# Nanobody edits against an HTH araC/xylS-type domain

The target was an HTH araC/xylS-type domain-containing protein from an uncultured Woeseiaceae bacterium.

Target sequence: MKHGGDFIDSLNRVLGQSYTTSTLSVSQMAARMRISERQLQRRVKALTGLSPKQYLRRYRLEQSLVYLRDGVPVGEVAKAAGFSSHAYFTSCFKAEFGATPSRFQQGCR

Starting nanobody (numbered sequentially along the chain, as is the target): EVQLVESGGGLVQAGESLRLSCAASGSIESFSFLGWYRQPPGKQREGVAAILNGGYLVYAESVKGRFAISKANAKNTVYLQMNSLRPEDTAVYYCKVSNIAVSYWGQGTQVTVSS

Predicted starting complex, target first:
């Protein structure tokens, strides 16, 4: 088993290759990490305080910041970041960062 | 730190093609955004095309179907194939790579399309 920092680094590499797939499941994340779902849930919670599903959502939101900063049209960002719904993306983004994606992008200019 | 050098610009006639290259001094694999921008004479810089993580491609509406962005990770290079060029495509073209922590810009290459 890798160190805690090594585990998160491995998880981020797996997510970097797959987060854009909106149907990515916790079982698929665990399979790519070559561990059980139970172990994935336990390790992610212990290291981050989040469930794997919450961790993936946060990961997608952080990637969307890069896209917005770089001028990707707001209408493209939800799908590009792996969200299946623009409305859900906007709600999660606002809850996480305190502004809508559109407002955030305007502030980057 | 990564340096970007664009090349492949020049003067061409309307309807012709150009291929731009953006050579990076280091690996481009750690960037979640690889993109091209352009600045037309007297206008603000605008996004042209980008490769996002997972291979997701974004194009400005004005270039869809004419331009194609691509990359070669082994060569640390991003490309922009520009077909069916028009006078309004005249601009300085810039390459940008970025992730959450950093962004790097190239110095630009001039593309001039005469009628």

All structures and effects on binding described here were computed, and none was measured.

## CDR2 beside the target's Y19 and Y67

The first variant carried N53I in CDR2, where the asparagine lay against the target's Y19 and hydrogen-bonded to Y67 through its backbone. It ranked far worse than the starting design. The prediction could no longer place the nanobody reliably, perhaps because a side chain that branches close to the backbone crowded this spot.

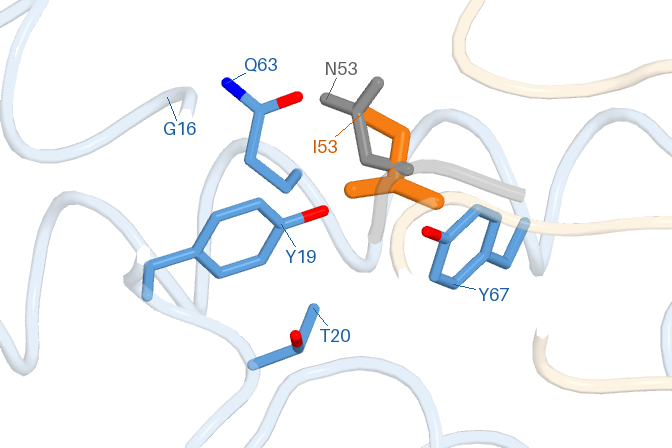
N53I near the target's Y19, T20 and Y67, with the old side chain in gray, the new one in orange and target residues in blue. These views use one predicted model apiece and draw its polar contacts as dashes; some don't hold up in repeat predictions, and the text doesn't count them.

N53G removed the same side chain from beside the target's Y19 altogether. Predicted affinity rose, and this variant became the template. Glycine kept the backbone bond to Y67, and the binder's S32 gained a hydrogen bond to the target's Q63. The extra room or flexibility may have let the loops settle closer.

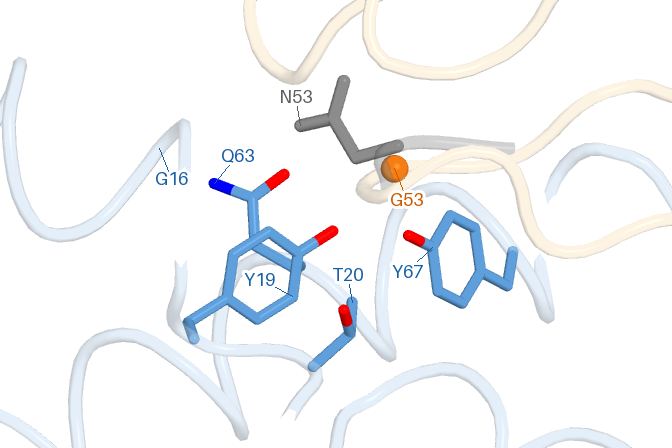
N53G with the target's Y19, T20, Q63 and Y67.

## CDR1 and CDR3 along the target's E62 to D70

I100Y replaced a CDR3 isoleucine that rested on the target's L65 and V66. The variant came out far behind in the prediction. Tyrosine only grazed E62, L65, V66 and R69, suggesting that its long, flat ring fitted this hydrophobic patch less well than a compact aliphatic group.

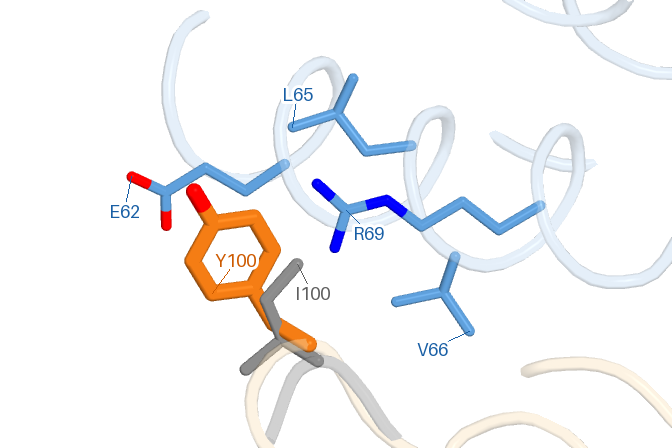
I100Y with the target's E62, L65, V66 and R69.

In CDR1, S32N changed the serine that hydrogen-bonded to the target's Q63. This was a better predicted binder and became the template. Asparagine preserved the bond and also lay against V66 and Y67, so its greater reach probably added contact without sacrificing the polar partner.

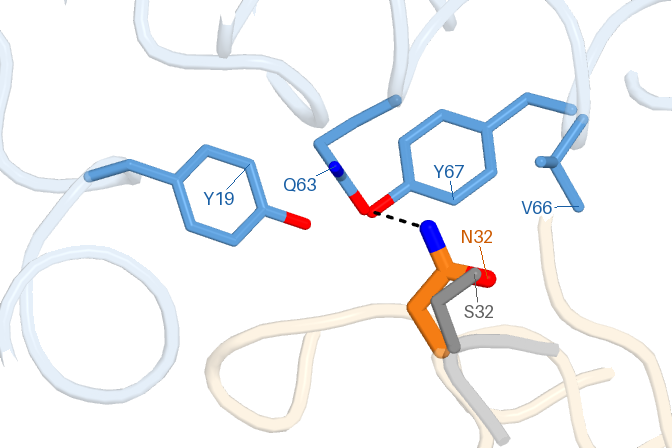
S32N with the target's Q63, V66 and Y67.

V102S altered a CDR3 valine that had no consistent contact with the target. Predicted affinity was essentially unchanged, and the edit was not kept. Serine made no lasting contact either, as expected for a position outside the interface.

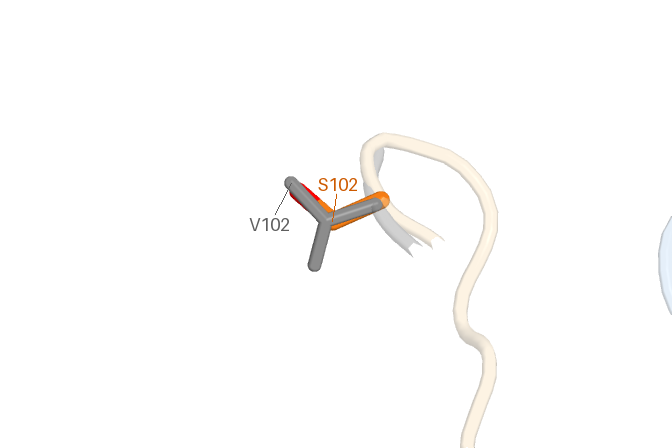
V102S, with no target residue near enough to be drawn.

S98K put lysine in place of the CDR3 serine that hydrogen-bonded to the target's D70. It was predicted to impair binding severely, and no dependable complex emerged. A positive charge might seem suited to an aspartate, but the binder's K96 already formed a salt bridge with D70, and the long side chain probably lacked room.

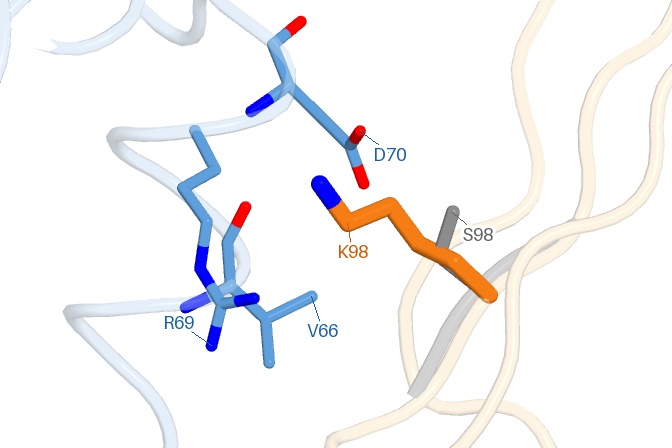
S98K, laid onto the template's pose, with the target's V66, R69 and D70.

The next variant combined N32H and F33N in CDR1. In the template, N32 bonded to the target's Q63 and touched V66 and Y67, while F33 covered D70 and V72. The pair ranked far worse. With the nanobody's placement uncertain, this variant alone could not show whether the added histidine ring or the missing phenyl ring mattered more.

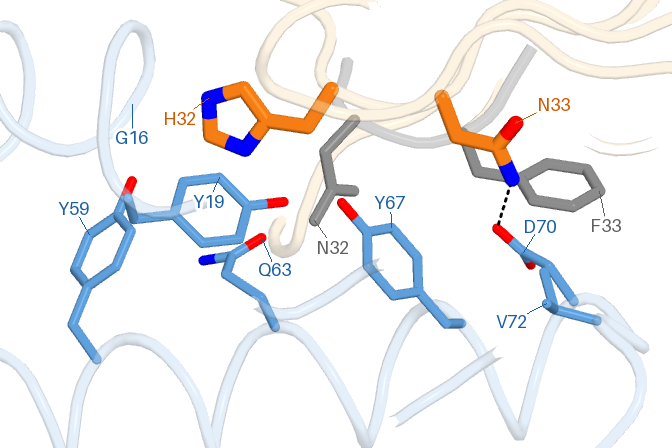
N32H and F33N with the target's Q63, Y67, D70 and V72.

## The CDR loops from the target's Y19 to A80

G53V was paired with N99A. The CDR2 glycine had a backbone bond to the target's Y67, and the CDR3 asparagine only brushed V66. Predicted affinity fell sharply. V53 kept the bond and reached the target's Y19 and T20, and A99 still skimmed V66, but the binder's N32 lost contact with V66 and its I100 with L65. A branched residue at 53 may have shifted the nanobody, echoing N53I, although the effect of N99A could not be separated.

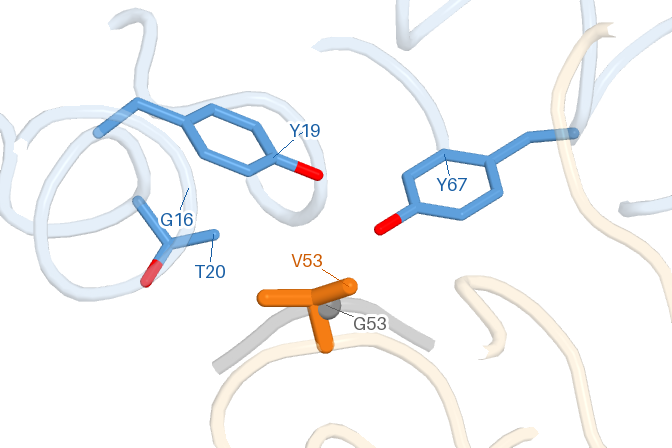
G53V with the target's G16, Y19, T20 and Y67.

F33N was then tried alone, replacing the ring that lay over the target's D70 and V72. It was a much poorer predicted binder, with no well-defined position on the target. This edit was therefore enough to account for the earlier double variant's result, leaving N32H unjudged. A small amide was probably a poor cover for the nonpolar V72.

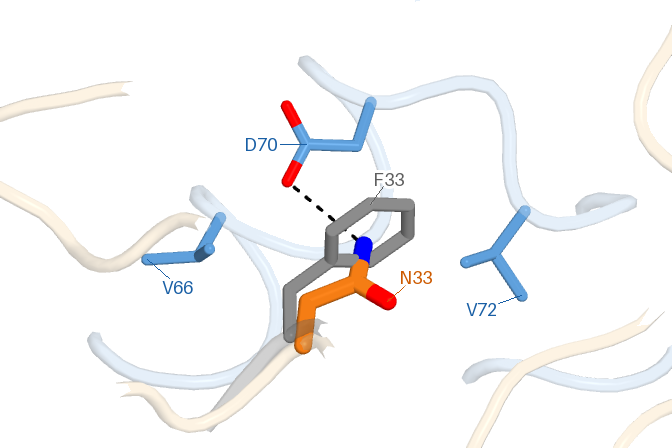
F33N with the target's V66, D70 and V72.

Y56W and V58I enlarged two CDR2 residues. The tyrosine hydrogen-bonded to the target's E76 and leaned on K79 and A80, and the valine touched V72. Together the edits were predicted to impair binding greatly. Tryptophan still met K79 and A80 but made no bond to E76, while isoleucine contacted E76 instead of V72. Either the lost bond or the shifted nonpolar contact could have been responsible.

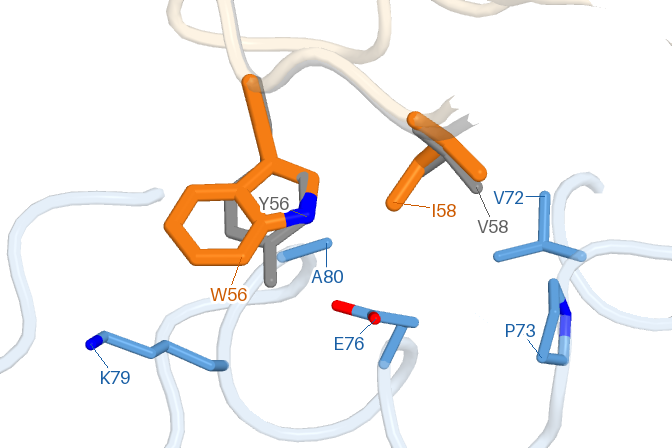
Y56W and V58I with the target's V72, P73, E76, K79 and A80.

S98H exchanged the serine bonded to the target's D70 for histidine. This variant ranked far below the template and yielded no trustworthy arrangement of the two proteins. Histidine can donate a hydrogen bond, so, as with lysine, size seemed the likelier obstacle.

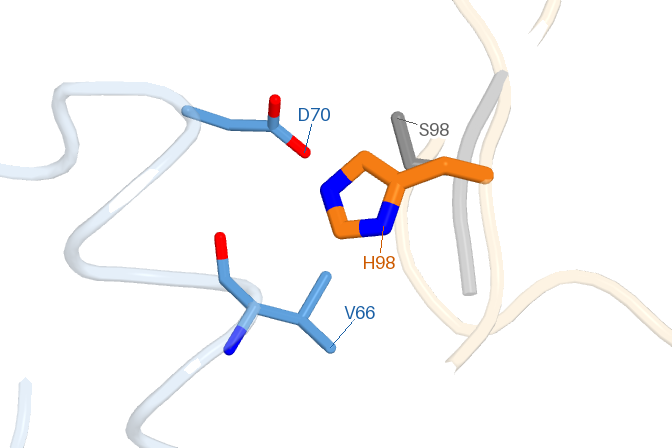
S98H, laid onto the template's pose, with the target's V66 and D70.

F33K and S98K placed lysines at two positions that contacted the target's D70, one through a ring that also touched V72 and one through a hydrogen bond. Predicted affinity dropped steeply, and the binding geometry was left unresolved. S98K had done the same alone, so little could be learned about F33K, except that more positive charge did not rescue it.

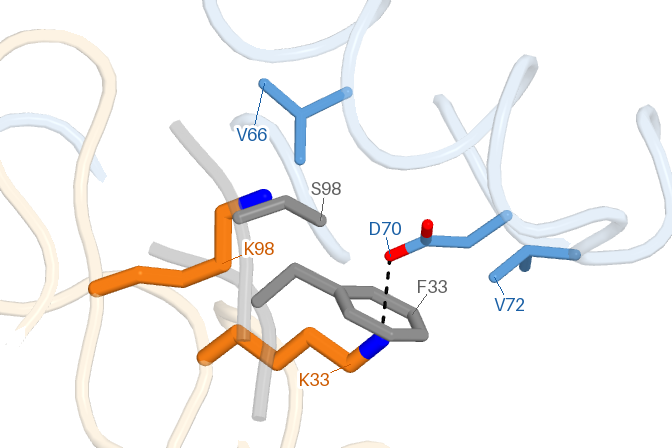
F33K and S98K with the target's V66, D70 and V72.

F33G stripped away the side chain that covered the target's D70 and V72. The variant came out behind in the prediction, though by less than F33N. Glycine scarcely reached D70, and the binder's N32 lost its contact with V66, while I100 gained a backbone bond to the target's R69. Losing the ring appeared costly in itself, and putting a polar amide in its place costlier still.

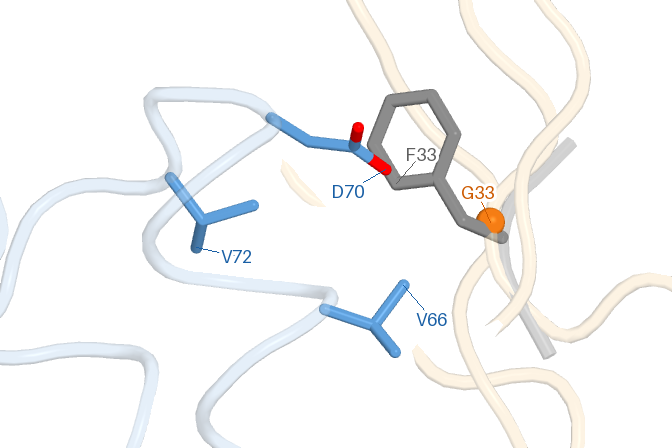
F33G with the target's V66, D70 and V72.

Y56V shortened the CDR2 tyrosine that bonded to the target's E76 and lay along K79 and A80. It ranked much worse. Valine reached only A80. Both replacements tried here had lost the E76 bond, which suggested that tyrosine's hydroxyl mattered along with its ring.

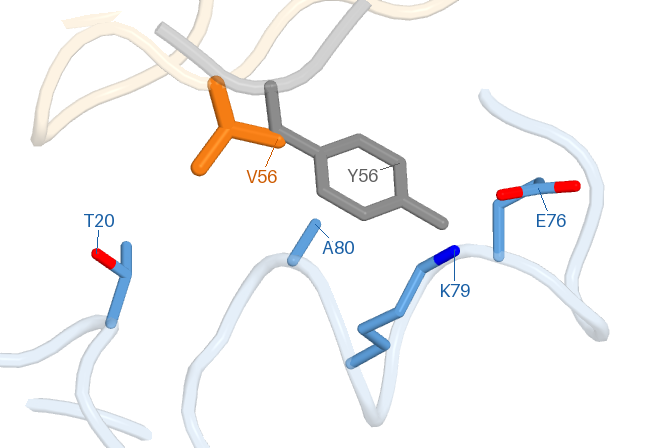
Y56V with the target's E76, K79 and A80.

## The target's Q17 to T20 and Q63 to R69

G54P in CDR2 came together with I100L in CDR3. The glycine had only a faint contact with the target's T20, and the isoleucine sat on L65 and V66. The pair was predicted to improve binding and became the template. Proline nestled against Q17, Y19 and T20, while leucine kept the L65 and V66 contacts and made a backbone bond to R69. Proline may have added surface and stiffened its loop, and leucine may have eased the approach of CDR3, but neither edit was tested alone.

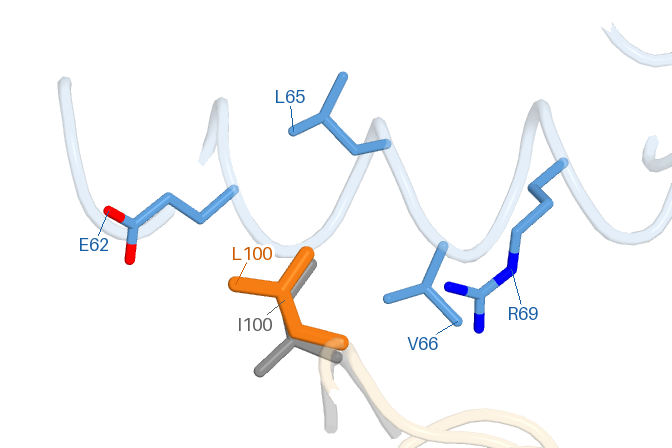
I100L with the target's E62, L65, V66 and R69.

L100Y replaced that leucine, which touched the target's L65 and V66 and bonded to R69 through its backbone. The result was a poorer predicted binder. Tyrosine made only glancing contact with V66 and R69, and the backbone bond disappeared. As with I100Y, the aromatic ring seemed unable to settle onto the patch.

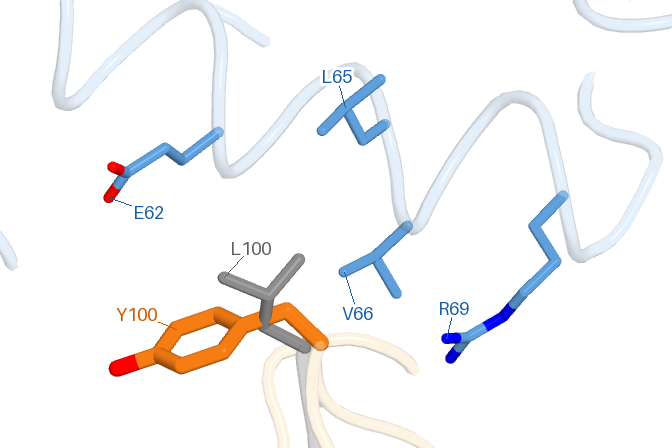
L100Y with the target's E62, L65, V66 and R69.

N32S and G53N restored two starting residues. In the template, N32 bonded to the target's Q63 and touched V66, and G53 had its backbone bond to Y67. Predicted affinity fell, and the template stayed as it was. S32 made the same contacts as N32, and N53 even added a backbone bond to the target's Y19, but the binder's P54 lost contact with Q17. The contacts did not clearly explain the decline, although it agreed with the earlier gains from S32N and N53G.

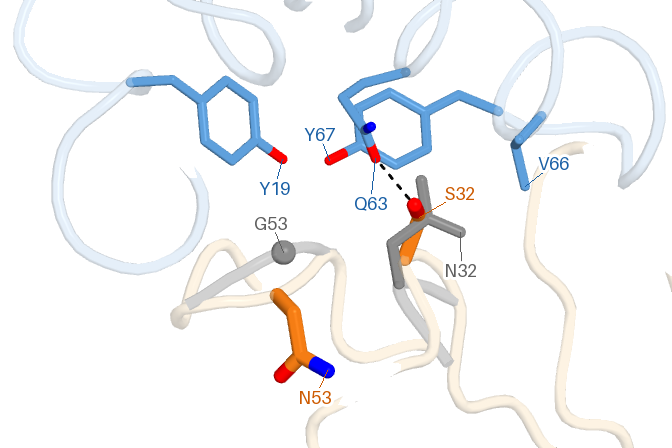
N32S and G53N with the target's Y19, Q63, V66 and Y67.

## The interface as a whole

The best design carried S32N, N53G, G54P and I100L. It ranked far better than the starting nanobody, and its interface was predicted with confidence.

Final sequence: EVQLVESGGGLVQAGESLRLSCAASGSIESFNFLGWYRQPPGKQREGVAAILGPGYLVYAESVKGRFAISKANAKNTVYLQMNSLRPEDTAVYYCKVSNLAVSYWGQGTQVTVSS

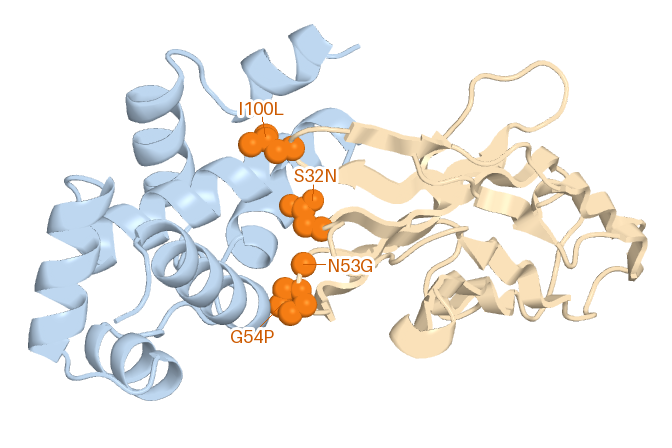
The final complex, with the target in pale blue, the binder in pale orange and the side chains that differ from the start as orange spheres.

The predictions favored a close-fitting set of partners around the target's D70. These were a large hydrophobic ring at binder position 33, which also covered the target's V72, and a small hydrogen-bonding serine at 98. The binder's K96 formed a salt bridge with D70 and its framework Y37 bonded to the D70 backbone, though neither was varied.

Along the same helix, the predictions favored asparagine at binder position 32 to meet the target's Q63 and V66, and an aliphatic residue at 100 against L65 and V66. The backbone of binder residues 99 and 100 bonded to the target's R69.

In CDR2, the preferred residues were glycine at 53 beside the target's Y67, and tyrosine at 56 to bond with E76 and lie on K79 and A80. Proline at 54, against the target's Q17, Y19 and T20, was favored in combination with leucine at 100. The binder's L52 and V58 supplied further nonpolar surface, while position 102 tolerated serine.

The predictions argued against branched side chains at binder position 53, bulky ones at 98, tyrosine at 100, and giving up the ring at 33 or the tyrosine at 56. Near the target's D70, a side chain that fitted the available space appeared to matter more than an extra complementary charge.